User: The target is an FeS cluster biogenesis domain-containing protein from an ANME-2 cluster archaeon. How does the starting minibinder sit on it?

Target: MTELIVDDKAIAFIKAELKRANSPAARLFVTGGGCCQHLDIAVVEKEIARDIKHVKDGVTFHVEKYLDDNTFSLEITFDEKREVLSATINYKSC

Starting design: QSIYDIFNSLKGLDLGSIQLSIMYGGKIARLRVYPDNDDKEEFDKLYEILKKEFENHPDYTLERLEKKDKDGDPFIEIILRRKNQ

Structure prediction before any mutation:
Amino acid sequence: MTELIVDDKAIAFIKAELKRANSPAARLFVTGGGCCQHLDIAVVEKEIARDIKHVKDGVTFHVEKYLDDNTFSLEITFDEKREVLSATINYKSC
Amino acid sequence: QSIYDIFNSLKGLDLGSIQLSIMYGGKIARLRVYPDNDDKEEFDKLYEILKKEFENHPDYTLERLEKKDKDGDPFIEIILRRKNQ
């Protein structure tokens, strides 16, 4: 089970987005292809069945099974200068 | 404002898992849909509404993709991308 590392400002941003979307949870998943894969974060009401549930700092995160199985950690920070989330995937293999 | 209104309208159409990306700071709006049943007619109606709203939009382009995720589950993605000025 992967470790979620989410800084305080990222948690605050995600909570605000969940409120704006009237959504109970966030989903963490991989997007892109080939050499350009990256972590995406979405607001979601209904997760997919194989997602792995995490609760971190009062936020429910549904983590894509691929990510949960293949990573040591998922790190999410808030880039204050750009006012967007930033993410790092720490894959187990290679 | 309008992307959240779209997201909430989608939640009213029992389409399975609907996911709105919050990573892109307004440059890209990514909606990912994992249908519970192959309810293509309702999804097609929704997509036509979005297409009609955005096909000539001054600020955004609209794209529709059909893919499988890393676990082999099929999904549909709708991507609104802000045009460069």
């Amino acid at each position: 089970m992967t470790e979620l590392i989410v800084d305080d400002k990222a948690i605050a941003f995600i909570k605000a987005e969940l409120k704006r979307a009237n959504s109970p949870a966030a989903r963490l998943f991989v997007t892109g292809g080939g050499c350009c894969q990256h972590l995406d974060i979405a607001v979601v009401e209904k997760e997919i069945a194989r997602d792995i549930k995490h609760v971190k700092d009062g936020v429910t995160f549904h983590v894509e099974k691929y990510l949960d199985d293949n990573t040591f950690s998922l790190e999410i920070t808030f880039d204050e200068k750009r006012e967007v989330l930033s993410a790092t995937i720490n894959y187990k293999s290679c | 404002q309008s992307i959240y209104d779209i997201f909430n309208s989608l939640k009213g159409l029992d389409l399975g898992s609907i996911q709105l990306s919050i990573m892109y700071g307004g440059k890209i709006a990514r909606l990912r849909v994992y249908p519970d049943n192959d309810d293509k007619e309702e999804f097609d109606k929704l997509y036509e509404i979005l297409k009609k709203e955005f096909e000539n939009h001054p600020d955004y382009t609209l794209e529709r993709l059909e893919k499988k995720d890393k676990d082999g589950d099929p999904f549909i993605e709708i991507i609104l991308r802000r045009k460069n000025q």

Advisor: All structures and binding outcomes here are computed, not measured. The binder's first strand and following loop pair backbone to backbone with target Val43 and Ile41, while its first helix rests against target Glu17, Arg20 and Ala21. Its second strand meets target Phe29 and Asp40, and a later hairpin reaches target Arg50 and Tyr66. This design is the reference until a mutant improves on it.

User: Binder Lys70 lies against target Tyr66. Characterise the effect of Lys70Asp on binding.

Advisor: Unfavourable: predicted binding suffers greatly. No reliable pose emerges. Adding an acid beside binder Asp69 and Asp71 may increase repulsion from target Glu64.

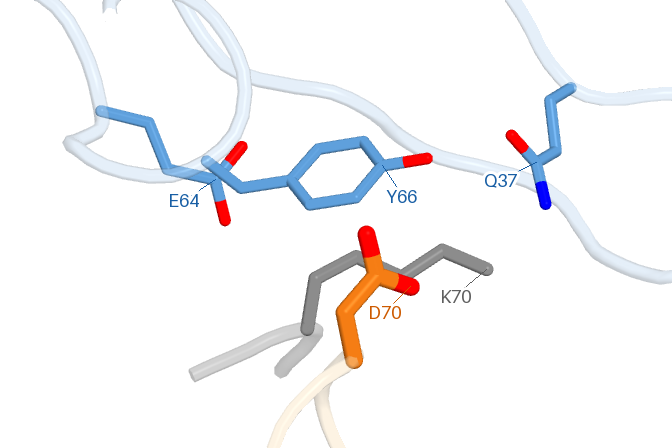
Lys70Asp on the reference pose, with the old side chain gray, the new one orange, and target Gln37, Glu64 and Tyr66 blue. In every panel, a dashed line is a polar contact in that particular model; only those that persist from model to model count as bonds in the text.

User: Binder Leu20, Arg32 and Tyr34 touch target Val43, Phe29 and Ile48, respectively. Say whether Leu20Phe, Arg32Leu and Tyr34Arg together raise binding.

Advisor: They don't; they lower predicted binding sharply. Phe20 and Leu32 keep those partners, but Arg34 leaves target Ile48 and sits near target Arg27. Repulsion there may contribute, though no substitution is tested alone.

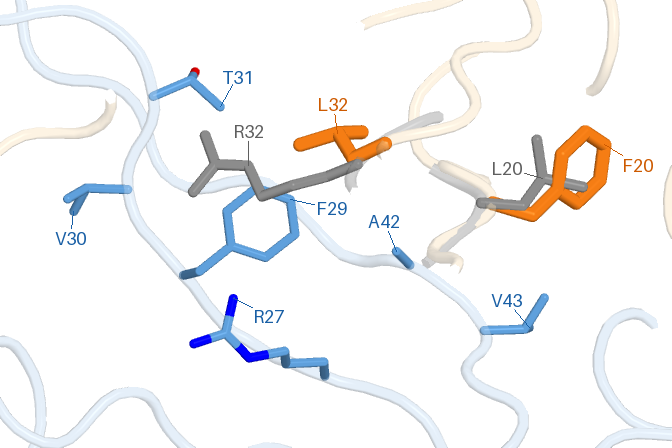
Leu20Phe and Arg32Leu near target Arg27, Phe29 and Val43.

User: Binder Asn8 grazes target Ala21 and Asn22, Lys11 hydrogen-bonds to their backbones and pairs with target Glu45, and Ser17 bonds to target Lys46's backbone. Up, down or flat: how does the Asn8Leu, Lys11His, Ser17Glu mutant affect binding?

Advisor: Far down, by prediction. The mutant cannot be placed with confidence. Losing several polar attachments at once is a plausible cause.

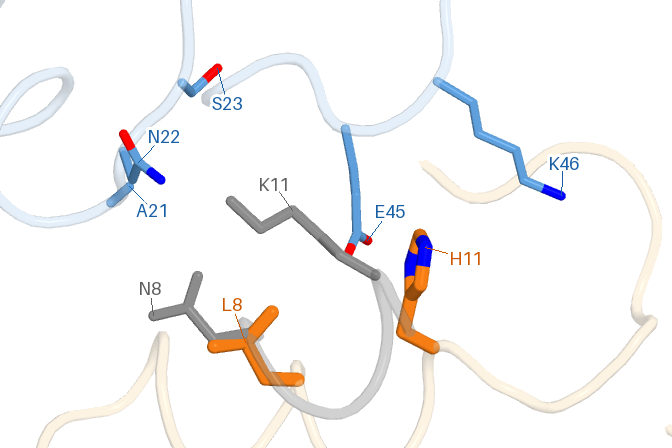
Lys11His and Asn8Leu beside target Ala21, Asn22 and Glu45.

User: Binder Arg30, on the second strand, touches target Thr31 and forms a salt bridge with target Asp40. If Arg30Lys were made, would binding suffer?

Advisor: No, predicted binding would actually improve, and this mutant becomes the reference. Lys30 only brushes target Asp40, while binder Arg32 gains a hydrogen bond to target Val30's backbone. The smaller cation may give its neighbour room to settle.

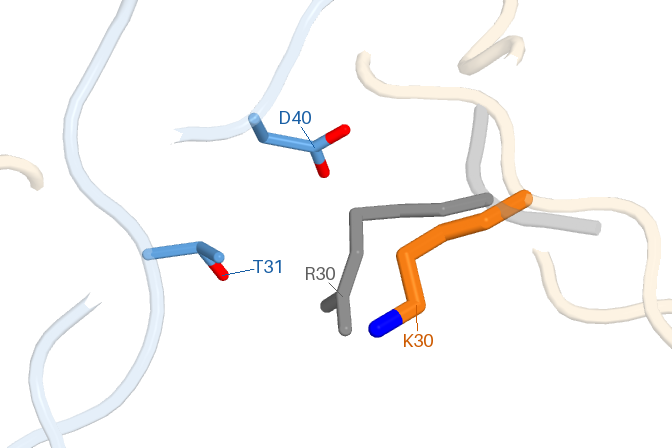
Arg30Lys beside target Thr31 and Asp40.

User: Binder Lys11 pairs with target Glu45, Gly16 skims target Lys46, and Gln19 hydrogen-bonds to target Arg27. Characterise the combined effect of Lys11Glu, Gly16Asn and Gln19Asp.

Advisor: Strongly unfavourable in the predictions, with no dependable pose. Reversing the charge facing target Glu45 probably hurts, although the other substitutions may share the blame.

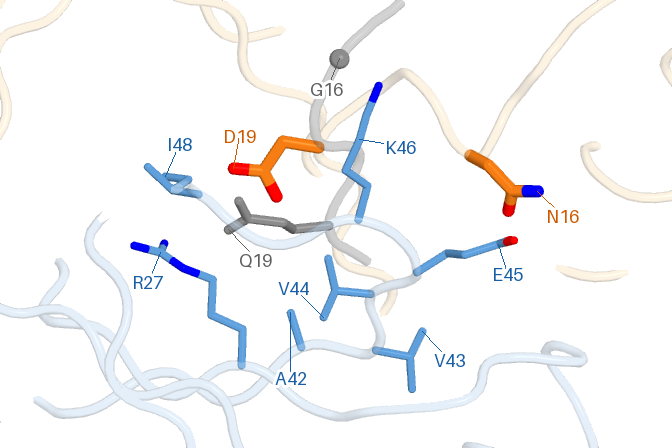
Gln19Asp and Gly16Asn on the reference pose, near target Arg27, Val44 and Lys46.

User: Binder Arg32 lies on target Phe29 and bonds to the Val30 backbone, close to the target's positive Arg27. Does Arg32Ser raise binding?

Advisor: It doesn't; predicted binding falls steeply. Ser32 makes no lasting contact. Arginine's packing and hydrogen bond apparently outweigh any repulsion.

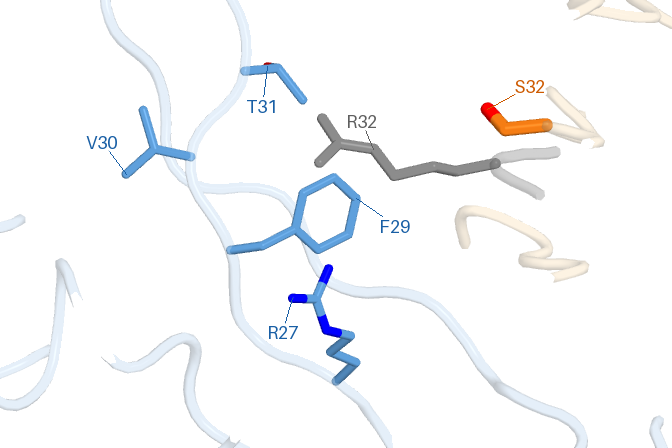
Arg32Ser near target Arg27, Phe29 and Val30.

User: Besides pairing with target Glu45, binder Lys11 bonds to target Asn22's backbone. Up, down or flat for Lys11Met?

Advisor: Down, as modelled. Methionine still leans on target Glu45 but forms neither the salt bridge nor the hydrogen bond, suggesting that lysine's charged tip matters.

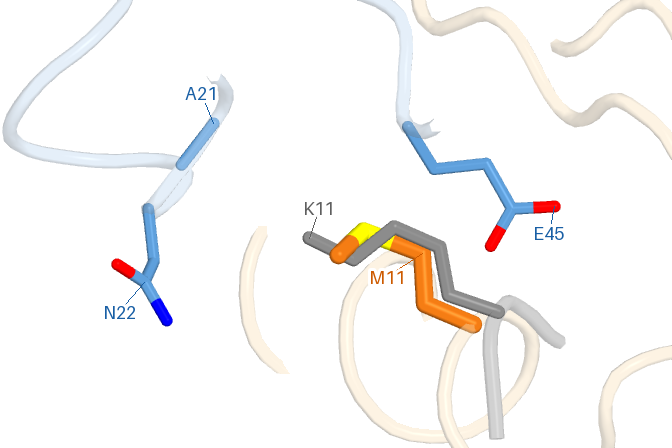
Lys11Met beside target Ala21, Asn22 and Glu45.

User: Return to binder Arg32, against target Phe29 and Val30. If Arg32Lys were made, would binding suffer?

Advisor: Yes, predicted binding would suffer badly. Lysine keeps the charge but holds neither contact. The site seems to need arginine's flat guanidinium group, which can lie on a ring while donating hydrogen bonds.

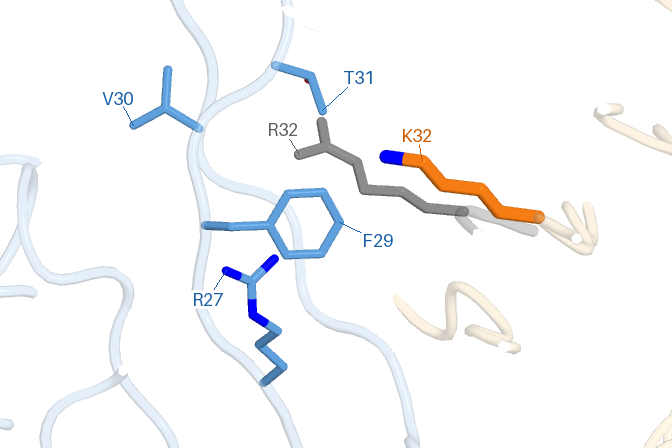
Arg32Lys near target Arg27, Phe29 and Val30.

User: Binder Ser21 hydrogen-bonds to target Asp40, Lys70 touches target Val30 and Tyr66, and Asp71 pairs with target Arg50. Characterise the effect of Ser21Phe, Lys70Tyr and Asp71Asn together.

Advisor: Unfavourable: computed binding is much weaker. Phe21 meets target Phe29 and Asp40 without the hydrogen bond, and Tyr70 and Asn71 disengage. Binder Arg32 also comes off target Phe29, perhaps crowded by Phe21. Any of these losses could contribute.

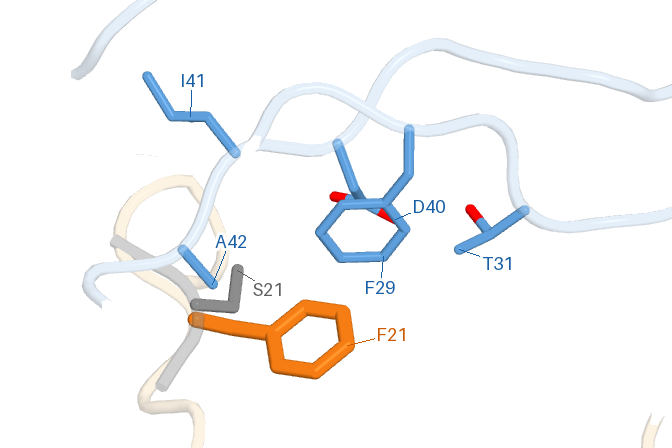
Ser21Phe among target Phe29, Asp40 and Ile41.

User: Binder Ile22 nestles among target Glu17, Ile41 and Leu85. Say whether Ile22Ser raises binding.

Advisor: It doesn't; it greatly lowers predicted binding. Serine merely grazes target Glu17, and the backbone bond to target Ile41 disappears. The hydrophobic side chain probably anchors this loop, since its neighbours also lose contacts with target Asp40.

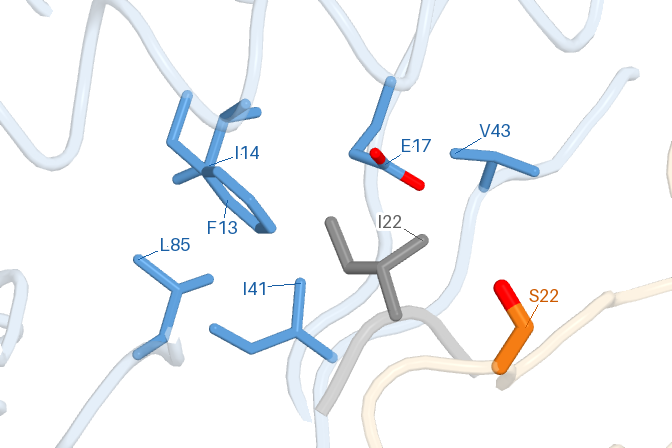
Ile22Ser among target Glu17, Ile41 and Leu85.

User: Binder Phe7 touches target Ala21 and Val43, Ile18 skims target Val43 through Lys46, and Leu20 pairs with target Val43. Up, down or flat for Phe7Ile, Ile18Lys and Leu20Tyr?

Advisor: Down, by a large predicted margin. Without a trustworthy pose the cause is uncertain, but added charge and altered shapes may disrupt the hydrophobic cluster around target Val43.

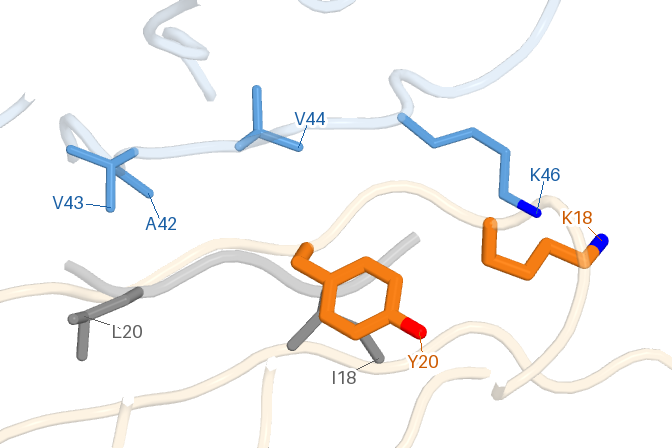
Leu20Tyr and Ile18Lys on the reference pose, near target Val43, Val44 and Lys46.

User: Binder Phe7 and Ile18 have those same contacts, and Lys68 has no steady partner. With Phe7Tyr, Ile18Val and Lys68Arg, would binding suffer?

Advisor: No, predicted binding would improve greatly, and all three enter the reference. Tyr7 keeps the ring's contacts and adds a hydrogen bond to target Glu45's backbone. Val18 stays peripheral, Arg68 brushes target Gly32, and binder Lys30 now engages target Thr31 and Asp40. These polar gains may help, but no single substitution can be credited.

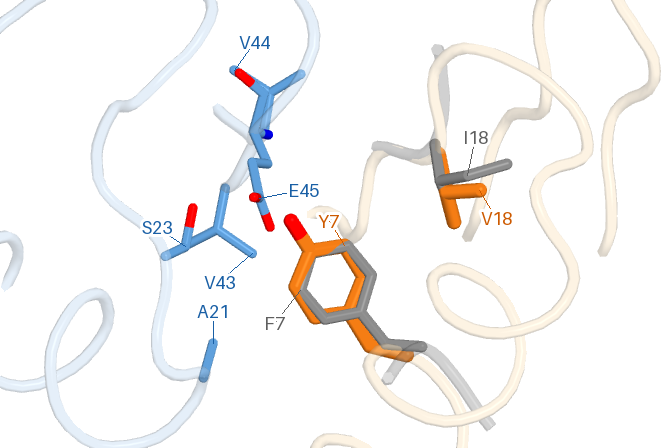
Phe7Tyr and Ile18Val near target Ala21, Val43 and Glu45.

User: Binder Tyr7 and Ser17 bond to the backbones of target Glu45 and Lys46, respectively; binder Leu65 makes no stable contact. Characterise the effect of Tyr7Phe, Ser17Val and Leu65Ile.

Advisor: Neutral: predicted binding is about unaltered, so the reference stays. Phe7 touches target Ala21, Ser23, Val43 and Val44, Val17 meets target Lys46 and Ile48, and Ile65 stays clear. Added packing may offset lost salt bridges elsewhere, and Tyr7's hydroxyl looks dispensable in this combination.

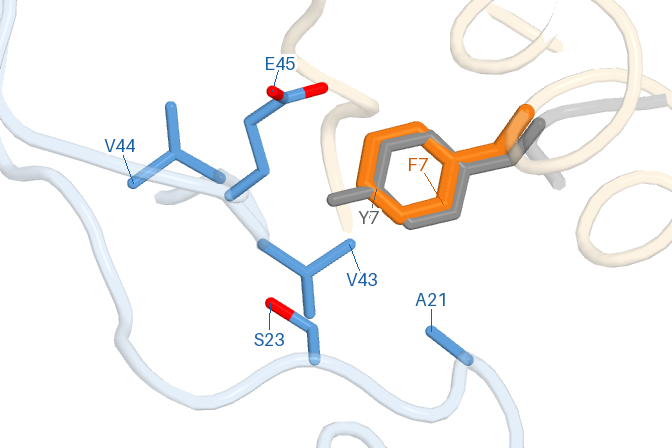
Tyr7Phe near target Ala21, Ser23 and Val43.

User: In this reference, binder Gly26, Lys70 and Asp71 have no persistent target contacts. Do Gly26Ala, Lys70Phe and Asp71Tyr raise binding?

Advisor: They do, by prediction, and all three carry forward. Ala26 stays off the interface, Phe70 rests on target Val30, Glu64 and Tyr66, and Tyr71 touches target Tyr66 while its backbone bonds to target Arg50. Attaching the hairpin plausibly helps, though individual contributions are unresolved.

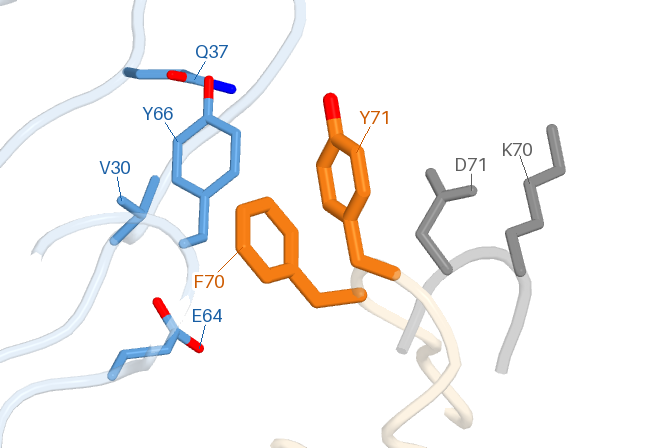
Lys70Phe and Asp71Tyr, with the old binder laid onto the new pose, near target Val30, Glu64 and Tyr66.

User: Binder Tyr4 hydrogen-bonds to target Glu17, Lys11 pairs with target Glu45, and Arg32 holds target Phe29 and Val30. Up, down or flat for Tyr4Trp, Lys11Arg and Arg32Glu?

Advisor: Sharply down in the predictions, with no convincing pose. Losing Arg32 could suffice, given its single substitutions, so this says little about the other two.

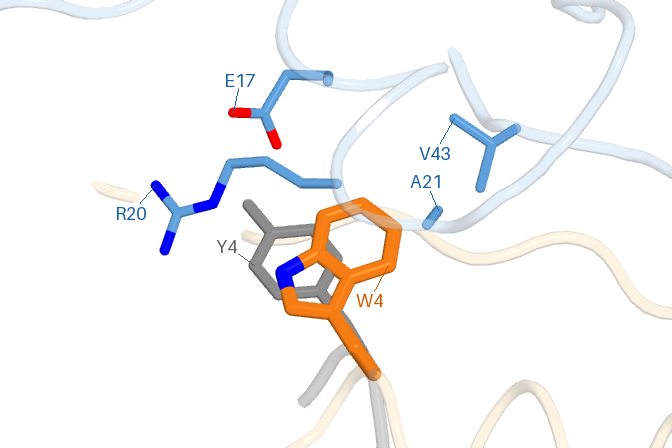
Tyr4Trp on the reference pose, beside target Glu17, Arg20 and Ala21.

User: Binder Gly12 has no steady partner, Ser17 skims target Lys46 and Ile48, and Tyr71 contacts target Arg50 and Tyr66. Would binding suffer with Gly12Lys, Ser17Ala and Tyr71Asp?

Advisor: No, it is predicted to hold roughly steady, leaving the reference unchanged. Lys12 stays unengaged, Ala17 settles against target Lys46 and Ile48, and Asp71 keeps both partners while adding a salt bridge to target Arg50. A ring at 71 therefore seems optional.

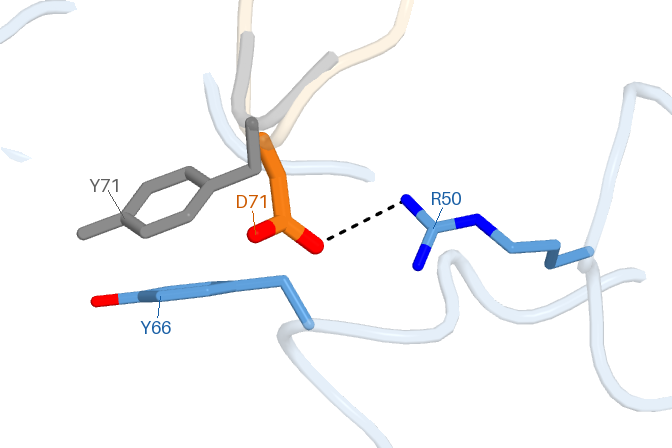
Tyr71Asp beside target Arg50 and Tyr66.

User: Which design is best overall, and what does this target want?

Advisor: The best carries Phe7Tyr, Ile18Val, Gly26Ala, Arg30Lys, Lys68Arg, Lys70Phe and Asp71Tyr. It is predicted to bind far better than the start, with a confidently modelled interface.

Final design: QSIYDIYNSLKGLDLGSVQLSIMYGAKIAKLRVYPDNDDKEEFDKLYEILKKEFENHPDYTLERLEKRDFYGDPFIEIILRRKNQ

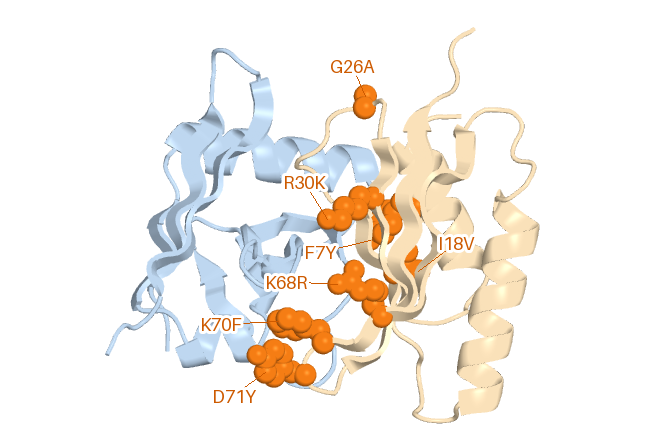
The final complex, with the target pale blue, the binder pale orange and side chains that differ from the start as orange spheres.

The predictions favour a binder backbone paired with target Ile41 and Val43, supported by hydrophobic Leu20 and Ile22 and an aromatic ring at binder position 7. Single substitutions support isoleucine at 22, arginine at 32 against target Phe29 and Val30, lysine at 11 facing target Glu45, and lysine over arginine at 30 near target Asp40.

With less direct evidence, they favour binder Tyr4, Gln19 and Ser21 hydrogen-bonding to target Glu17, Arg27 and Asp40, respectively, and binder Phe70 against target Tyr66. Binder positions 17 and 71 appear more tolerant. The changes to avoid, by these predictions, are an acid at 70, a small polar residue at 22, loss of the positive charge at 11, and replacement of Arg32, even by lysine.